Designing a minibinder for a Xanthocytophaga DUF4252 domain-containing protein

The target, a DUF4252 domain-containing protein from Xanthocytophaga (possibly one domain of it): MRFYSLLLYIAITTLCSGNSFAQKSEKEDPKLGPNPVYFLDNAEVMPDTLSLPSLGNIINVFVYYDHDAIKRAGAKAKDGVVYIETMAYVRNRFVKLLRNYSSAYDKLYAQSGSDSSFQYILNGKALKKYDEGDLDIKNKHLIQSLEVITADQLRTRYNITDKQAGVVLTTQKDKPVRPGHKKK

The starting binder, a 72-residue miniprotein: MDDFSKILKPIIRAAARNLGIDDIGDYSYALDEKGNKVFLYYRNEPIFYLEKIYSDDKNKITYYRFHYIPEE

This is the structural model for those sequences.
């Protein structure tokens, strides 16, 4: 039995102006209108009927406002647009990227039929399945190296025994910057 | 911030439902010290947090990443 000492934080961020003498305007705070447009895995949905697949943990949410929303989703997005991406959608994207980057990874993936038996190691961190959203690398030019390793090498190098292959990645940056959605 | 409470609320409910929490009317949330992470609590346990990866007022975009908190 584990016990966590949890500090319950109730935050009211806009009421605290700090020690400053002058009140700051928050005129650039992002605001959606009453009827924003919603996309789930690049398909338009109604928010009240939004239903996630069983493998569809939400990973990314992108919110666009004002003219930028209209550029992406047309005039119907005058109240803003929200793009929601599930793990399955993100996985399809990073698998395509890695198969394009590395013939060794491409061969491994083709032989396995999925990546469910792979251990990803990103910048020295062995990823848990719920952290694999970190593999959503913006483009292949951010990848410095990719090594496919065997189950025996996973055991000897990383003390990992429950996966059939390892995929060891290094990148130029810890996190991708500005993953984008195509403009309409 | 209005965008957290208004924009993300239906998405937070959908994510909780996918975890088997059908009605999260009793949840609360807290910011980290820098205001970059929003922790969602259900029955006094953190279930996931949202990280504000990027916010750009010039281009009117905000990008959130969900991080699910594993059980012990």
């Amino acid at each position: 039995m584990r016990f966590y000492s949890l500090l319950l934080y109730i935050a009211i961020t806009t009421l605290c102006s700090g020690n400053s003498f002058a009140q700051k305007s928050e005129k650039e705070d992002p605001k959606l209108g009453p009827n924003p447009v919603y996309f789930l895995d690049n398909a338009e949905v109604m928010p009240d009927t939004l239903s996630l697949p069983s493998l569809g943990n939400i990973i990314n949410v992108f919110v666009y406002y004002d003219h930028d929303a209209i550029k992406r989703a047309g005039a119907k997005a005058k109240d803003g647009v929200v793009y929601i991406e599930t793990m399955a959608y993100v996985r399809n994207r990073f698998v395509k990227l890695l198969r394009n980057y590395s013939s060794a990874y491409d061969k491994l993936y083709a032989q396995s039929g999925s990546d469910s038996s792979f251990q990803y190691i990103l910048n020295g961190k062995a990823l848990k399945k719920y952290d694999e959203g970190d593999l959503d690398i913006k483009n292949k030019h951010l990848i410095q190296s990719l090594e496919v390793i065997t189950a025996d090498q996973l055991r000897t190098r990383y003390n990992i025994t429950d996966k059939q292959a390892g995929v060891v990645l290094t990148t130029q940056k810890d996190k991708p910057v500005r993953p984008g959605h195509k403009k309409k | 911030m209005d965008d957290f409470s208004k924009i993300l609320k239906p998405i937070i409910r959908a994510a909780a439902r996918n975890l088997g929490i059908d009605d999260i009317g009793d949840y609360s949330y807290a910011l980290d010290e820098k205001g970059n992470k929003v922790f969602l609590y259900y029955r006094n346990e953190p279930i996931f947090y949202l990280e504000k990866i990027y916010s750009d007022d010039k281009n009117k975009i905000t990008y959130y990443r969900f991080h699910y908190i594993p059980e012990e």

At the starting site, the binder's fourth strand pairs with the target strand running from I59 to V63, while its first helix lies against hydrophobic target residues including L32, I58, V61 and I84. All complexes here are models, so both the structures and the binding outcomes are predicted rather than measured.

Substitutions are always in the binder. Each mutant is made from, and compared with, the current lead, which is the best design so far.

Q: What does A30E/E51Q/Y63N do to the starting design?

A: The mutant is about as likely to bind, by the model, and is not kept. Binder Y63, on the pairing strand, hydrogen-bonds to target N60 and rests against F62 and P179. The smaller asparagine keeps only the F62 contact. Binder E30 grazes the target, and position 51 has no lasting contact either way.

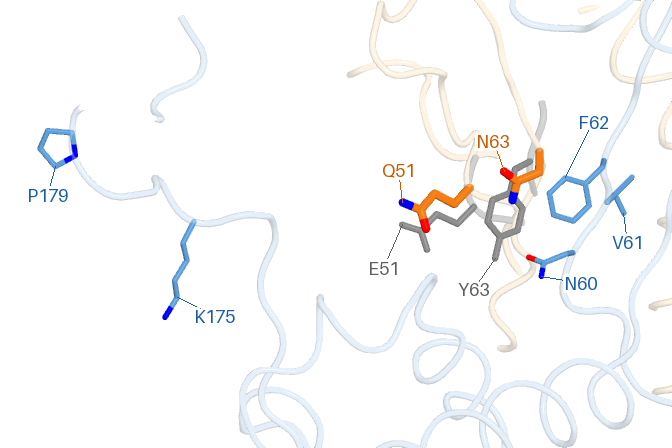
Y63N and E51Q near target N60, F62 and P179, with old side chains in gray, new ones in orange and target residues in blue. In every panel, a dashed line is a polar contact in that particular model; some don't hold up in repeat predictions, and the text doesn't count them.

Q: How does L19Y, in the first helix, fare?

A: It is expected to leave affinity unchanged, so the starting design remains the lead. Neither leucine nor tyrosine holds a contact with the target here, which probably explains why the added ring brings nothing.

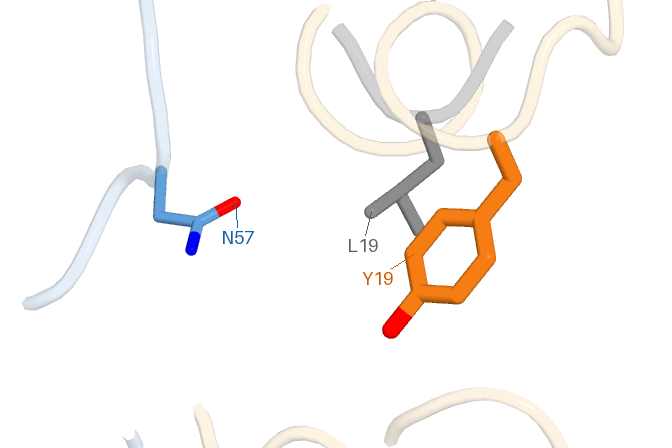
L19Y with target N57.

Q: What about I11F, in the same helix?

A: I11F is predicted to strengthen binding and becomes the current lead. Phenylalanine meets the same target residues as isoleucine, I58, V61 and I84, but its larger ring probably fills this hydrophobic patch more completely. The binder also shifts, letting its D3 hydrogen-bond to the backbone of target K31 and L32.

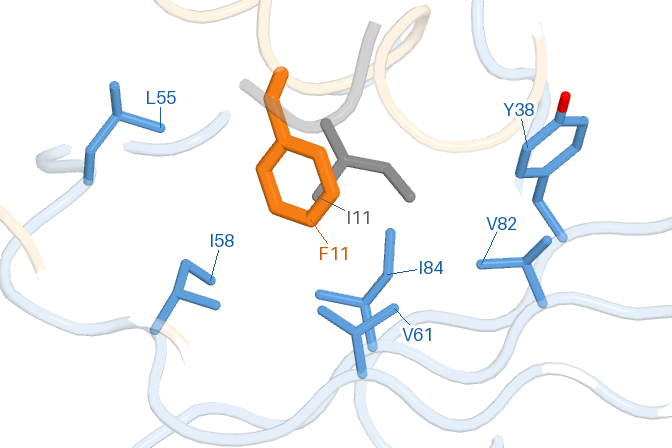
I11F among target L55, I58, V61 and I84.

Q: What follows from E72D, at the binder's C-terminus?

A: Predicted binding stays level, and the substitution is dropped. The side chain shortens but keeps its negative charge, and neither version engages the target.

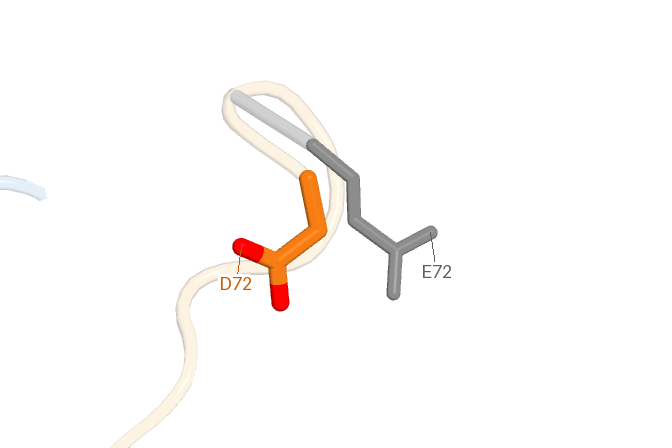
E72D, with no target residue close enough to be drawn.

Q: How does F11I/E33I/N59K compare with the current lead?

A: This mutant is expected to be a weaker binder and is set aside. Binder position 33 stays clear of the target, and 59 only brushes target D68 before and after. Isoleucine at 11 still reaches target I58, V61 and I84, but with less bulk. Undoing I11F is the likeliest cause, although the other substitutions may contribute.

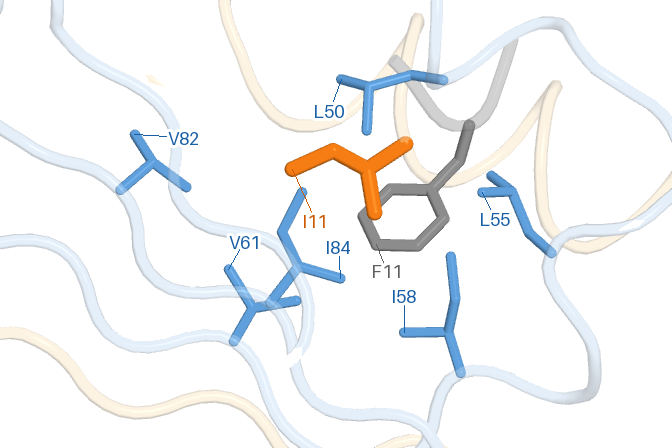
F11I among target L55, I58, V61 and I84.

Q: What is the effect of P10V, in the first helix?

A: P10V is expected to reduce affinity sharply, so proline stays. Its compact ring nestles among target Y38, P47, L50 and I84, whereas valine retains only Y38. Binder K6 also loses its contacts with target G33, P36 and Y38. Proline may both fit this spot and shape the helix so that its neighbors reach the target.

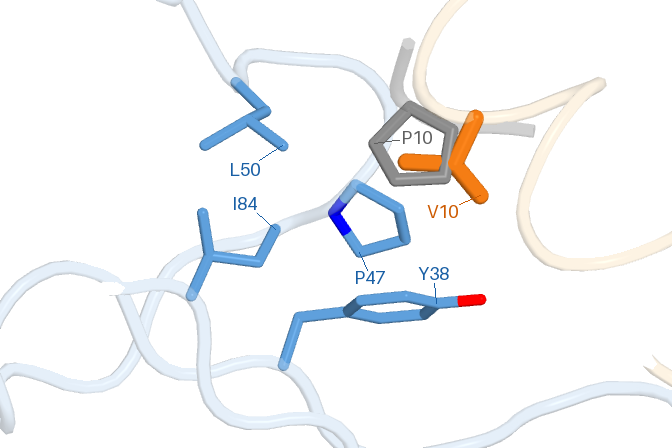
P10V beside target Y38, P47, L50 and I84.

Q: What happens with I7Y/G25A/K60G?

A: The mutant is less likely to bind, by the model, and the lead is unchanged. Tyrosine at binder position 7 keeps isoleucine's contacts with target L32 and V63, and its backbone gains a hydrogen bond to Y38, but binder D3 loses its bonds to the target backbone. Glycine at 60 preserves a backbone bond to target Y65 while giving up lysine's packing against Y65 and D66. Position 25 makes no steady contact. The change at 7 or 60 could be responsible.

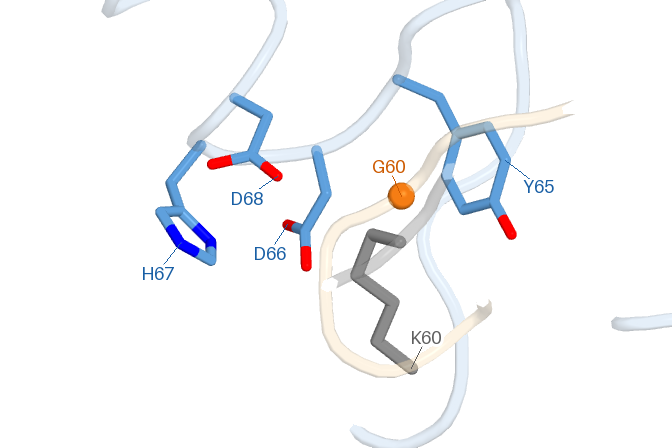
K60G beside target Y65 and D66.

Q: What happens with A15F/K60R/Y63K?

A: This mutant is expected to be a stronger binder, and all three substitutions pass into the current lead. Binder A15 hardly reaches target L55, whereas phenylalanine packs against it, extending the helix's hydrophobic face. Arginine at 60 loses the backbone bond to target Y65 but still lies against that residue and forms a salt bridge with D66. Lysine at 63 keeps target F62 and lets go of N60. The new packing and charge pairing are both plausible gains, but their effects cannot be separated.

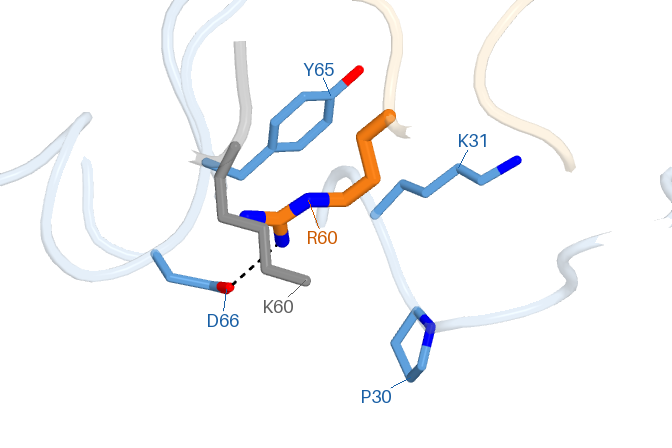
K60R near target Y65 and D66, with the old binder laid onto the new pose.

Q: How does K6R/P10V/K52L fare?

A: It is predicted to weaken binding greatly and is discarded. Binder K6 lies along target L32, G33, P34 and P36. Arginine hydrogen-bonds to the G33 backbone but loses both prolines. Valine at 10 gives up target L50 and I84, while position 52 remains away from the interface. P10V was very costly by itself and may account for much of this result.

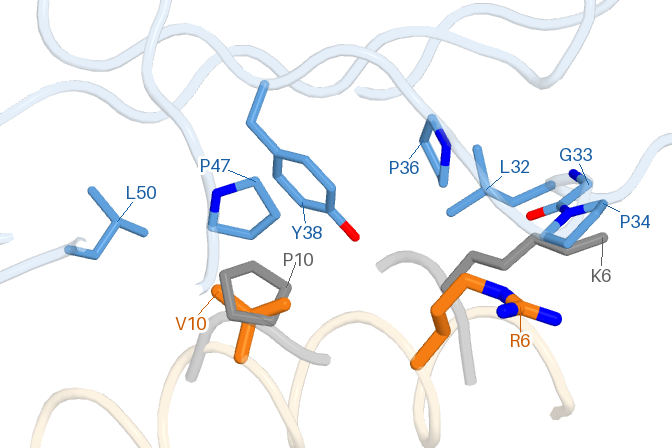
K6R and P10V near target L32, G33, P34, P36, Y38 and L50.

Q: What is the outcome of I7L/F15I/F48V?

A: The mutant is far less likely to bind, by the model, and is not carried forward. Leucine at binder position 7 trades target L32 and V63 for P30 and V82. Isoleucine at 15 no longer reaches target L55, and valine at 48 loses phenylalanine's faint touch on the same residue. Every replacement is hydrophobic, so size and shape appear to matter, though no single one can be blamed.

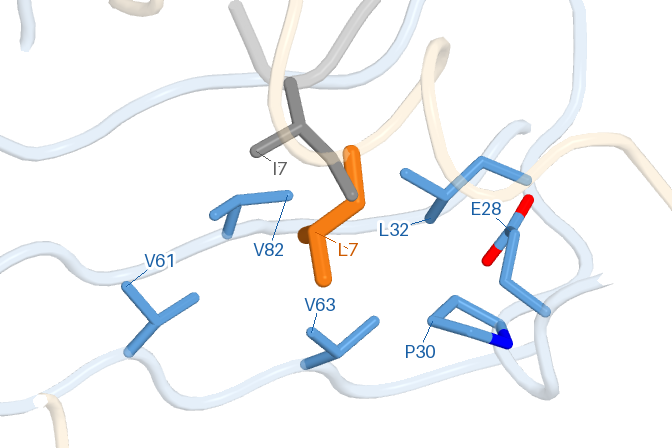
I7L among target P30, L32, V63 and V82.

Q: What does R65W, on the fourth strand, do?

A: R65W is expected to reduce affinity, so arginine is retained. Binder R65 packs against target I59 and hydrogen-bonds to both the I59 backbone and N60. Tryptophan only skims these residues. Its rigid ring presumably cannot reproduce the bonds made by arginine's long, flexible side chain.

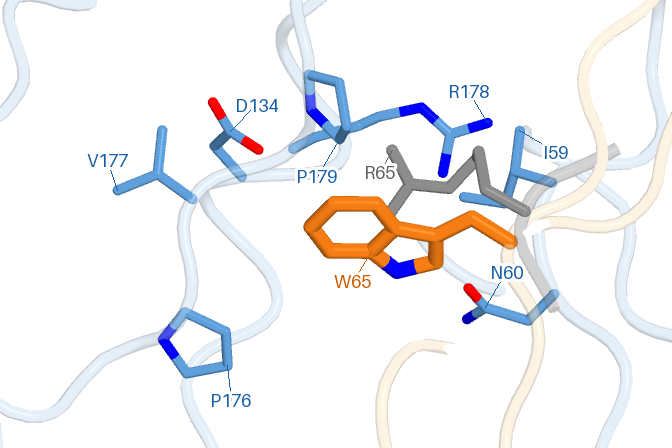
R65W near target I59, N60 and D134.

Q: And N59G, in the loop before that strand?

A: It is predicted to make no real difference to binding, and the lead stands. Asparagine grazes target K27 and glycine grazes target H181, so there seems to be little to lose here.

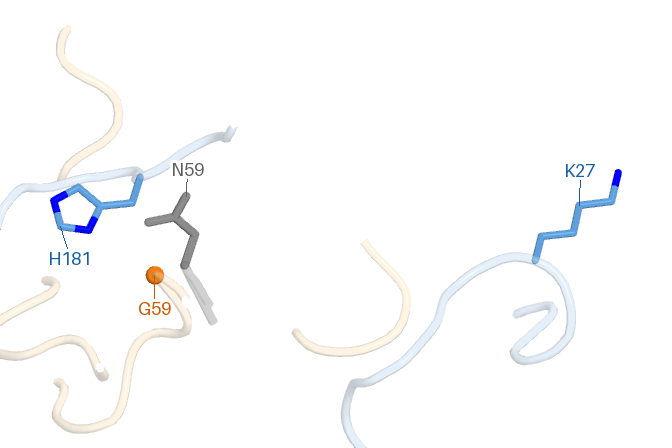
N59G with target K27 and H181.

Q: How does R65Q compare with the current lead?

A: This mutant is expected to be a much weaker binder and is dropped. Glutamine can form hydrogen bonds, yet it makes only glancing contact with target I59 and N60. As the binder shifts, its K6 also comes away from target L32, G33 and P36. Taken with R65W, this suggests that neither bulk nor polarity replaces arginine's combination of reach, hydrogen bonding and charge.

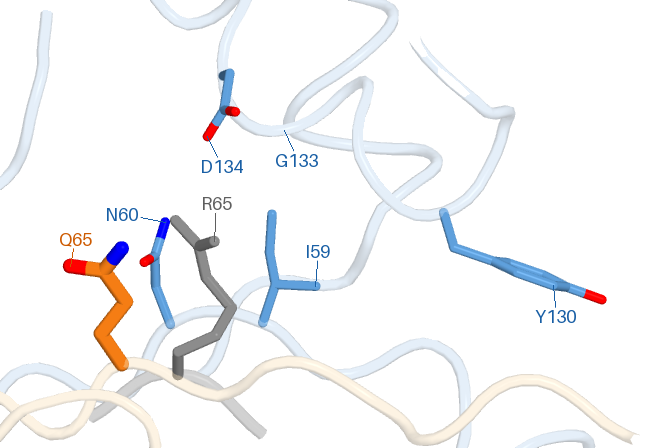
R65Q near target I59, N60 and D134.

Q: What about Y68D, further along the strand?

A: Y68D is expected to leave affinity about where it was and is not adopted. Tyrosine rests on target L55 and G56. Aspartate instead forms a salt bridge with target K129 and a hydrogen bond with Y130. The new polar contacts may roughly offset the lost packing.

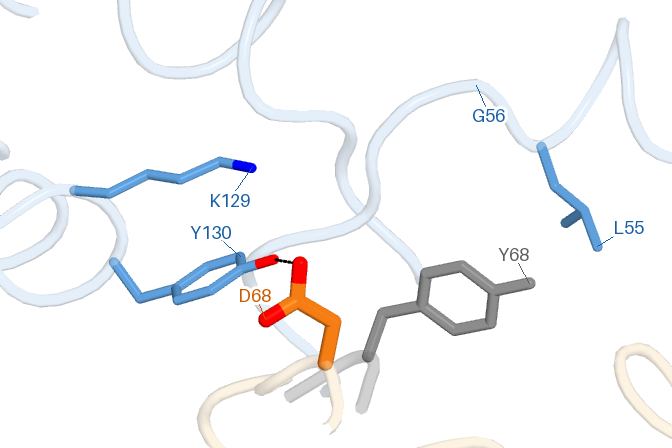
Y68D with target L55, G56, K129 and Y130.

Q: What is the effect of F11N, back in the first helix?

A: It is predicted to weaken binding severely, so phenylalanine stays. In the current lead, binder F11 sits among target L52, L55, I58, V61 and I84. Asparagine is small and polar, and is left with only faint contact with L55, I58 and I84. The predicted order of phenylalanine, isoleucine, then asparagine suggests that this patch rewards hydrophobic bulk.

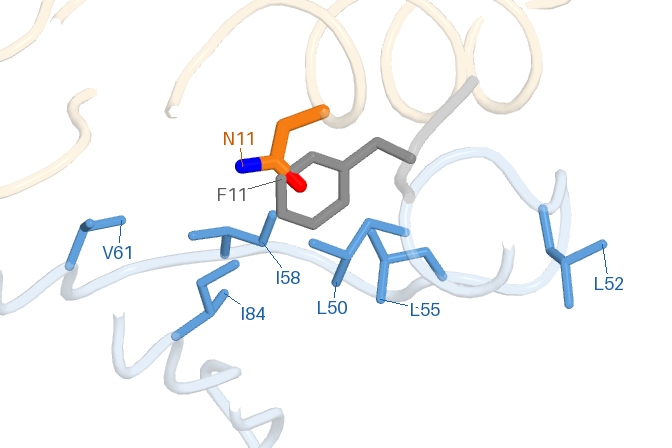
F11N among target L52, L55, I58, V61 and I84.

Q: How does F4E/E33Y/T62L fare?

A: The mutant is neither more nor less likely to bind, by the model, and the lead is unchanged. Binder positions 4 and 33 hold no target contact before or after. Leucine at 62 keeps threonine's backbone pairing with target V63 and adds packing on Y65, without a net benefit in this combination.

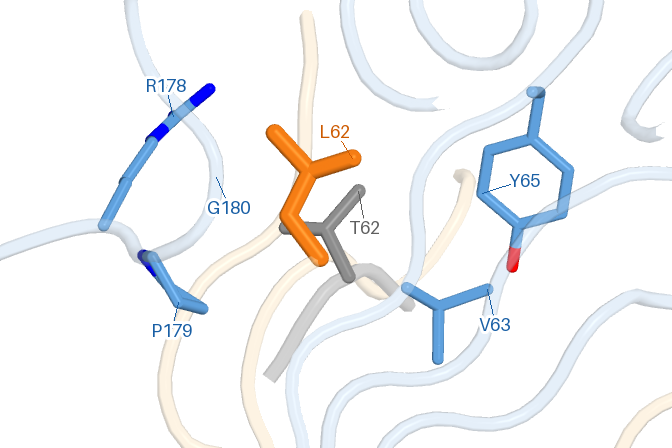
T62L beside target V63 and Y65.

Q: What follows from A30G/Y64N/E72Q?

A: Together they are expected to reduce affinity greatly, and none is kept. Binder Y64 pairs with the backbone of target V61 and covers V61 and V63. Asparagine keeps the pairing and adds a hydrogen bond to the V61 backbone, but loses V63. Positions 30 and 72 have no steady target contact. Removing the ring from a hydrophobic surface is a likely cause, though glycine at 30 could also loosen the binder's first strand.

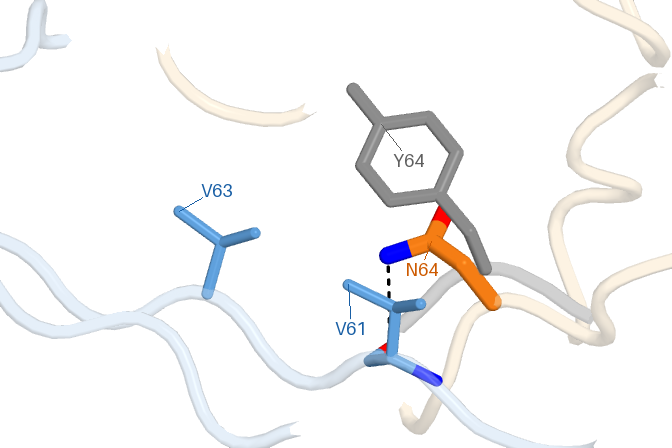
Y64N beside target V61 and V63.

Q: What does K63H, on the fourth strand, do?

A: K63H is predicted to leave binding much the same and is not taken up. Histidine keeps lysine's contact with target F62 and restores a hydrogen bond to N60. That bond has come and gone among the variants at this position without tracking the outcome, so it probably contributes little.

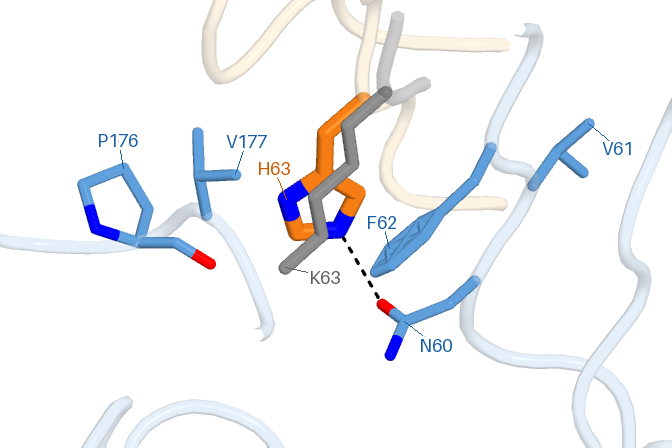
K63H beside target N60 and F62.

The best design overall carries I11F/A15F/K60R/Y63K. It has a confidently modeled interface and is expected to be a much stronger binder than the starting design.

Its sequence: MDDFSKILKPFIRAFARNLGIDDIGDYSYALDEKGNKVFLYYRNEPIFYLEKIYSDDKNRITKYRFHYIPEE

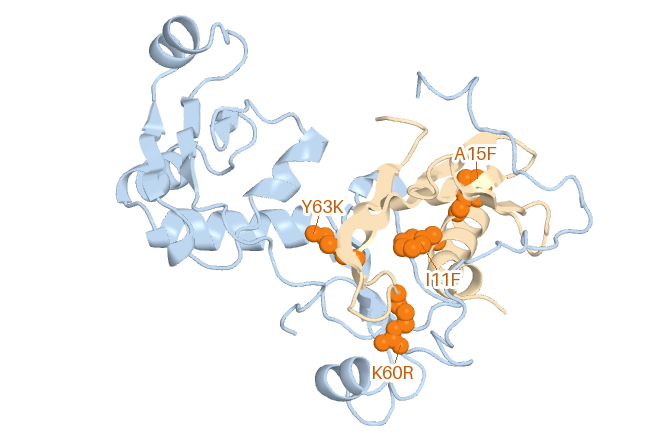
The whole final complex, with the target in pale blue, the binder in pale orange and side chains that differ from the start as orange spheres.

The predictions favor a binder that pairs a strand with target I59 to V63 and lays a closely fitting hydrophobic helix beside it. On the helix, the best-supported choices are phenylalanine at binder position 11, filling the patch formed by target L52, L55, I58, V61 and I84, and proline at 10, against target Y38, L50 and I84. On the strand, they favor arginine at 65, bonding to target I59 and N60.

Other preferences rest only on combined substitutions and are less certain: binder K6 along the target loop from L32 to P36, I7 against target L32 and V63, F15 against target L55, R60 pairing with target D66, and Y64 over target V61 and V63. Binder positions 19, 59, 63, 68 and 72 tolerate at least some change.

The predictions argue against a smaller or polar side chain at binder position 11, valine at 10, tryptophan or glutamine at 65, and probably the loss of the ring at 64. Extra polar contacts at the rim bring no assured gain, so the modeled priority is to fill the hydrophobic patch while preserving the strand pairing and its arginine.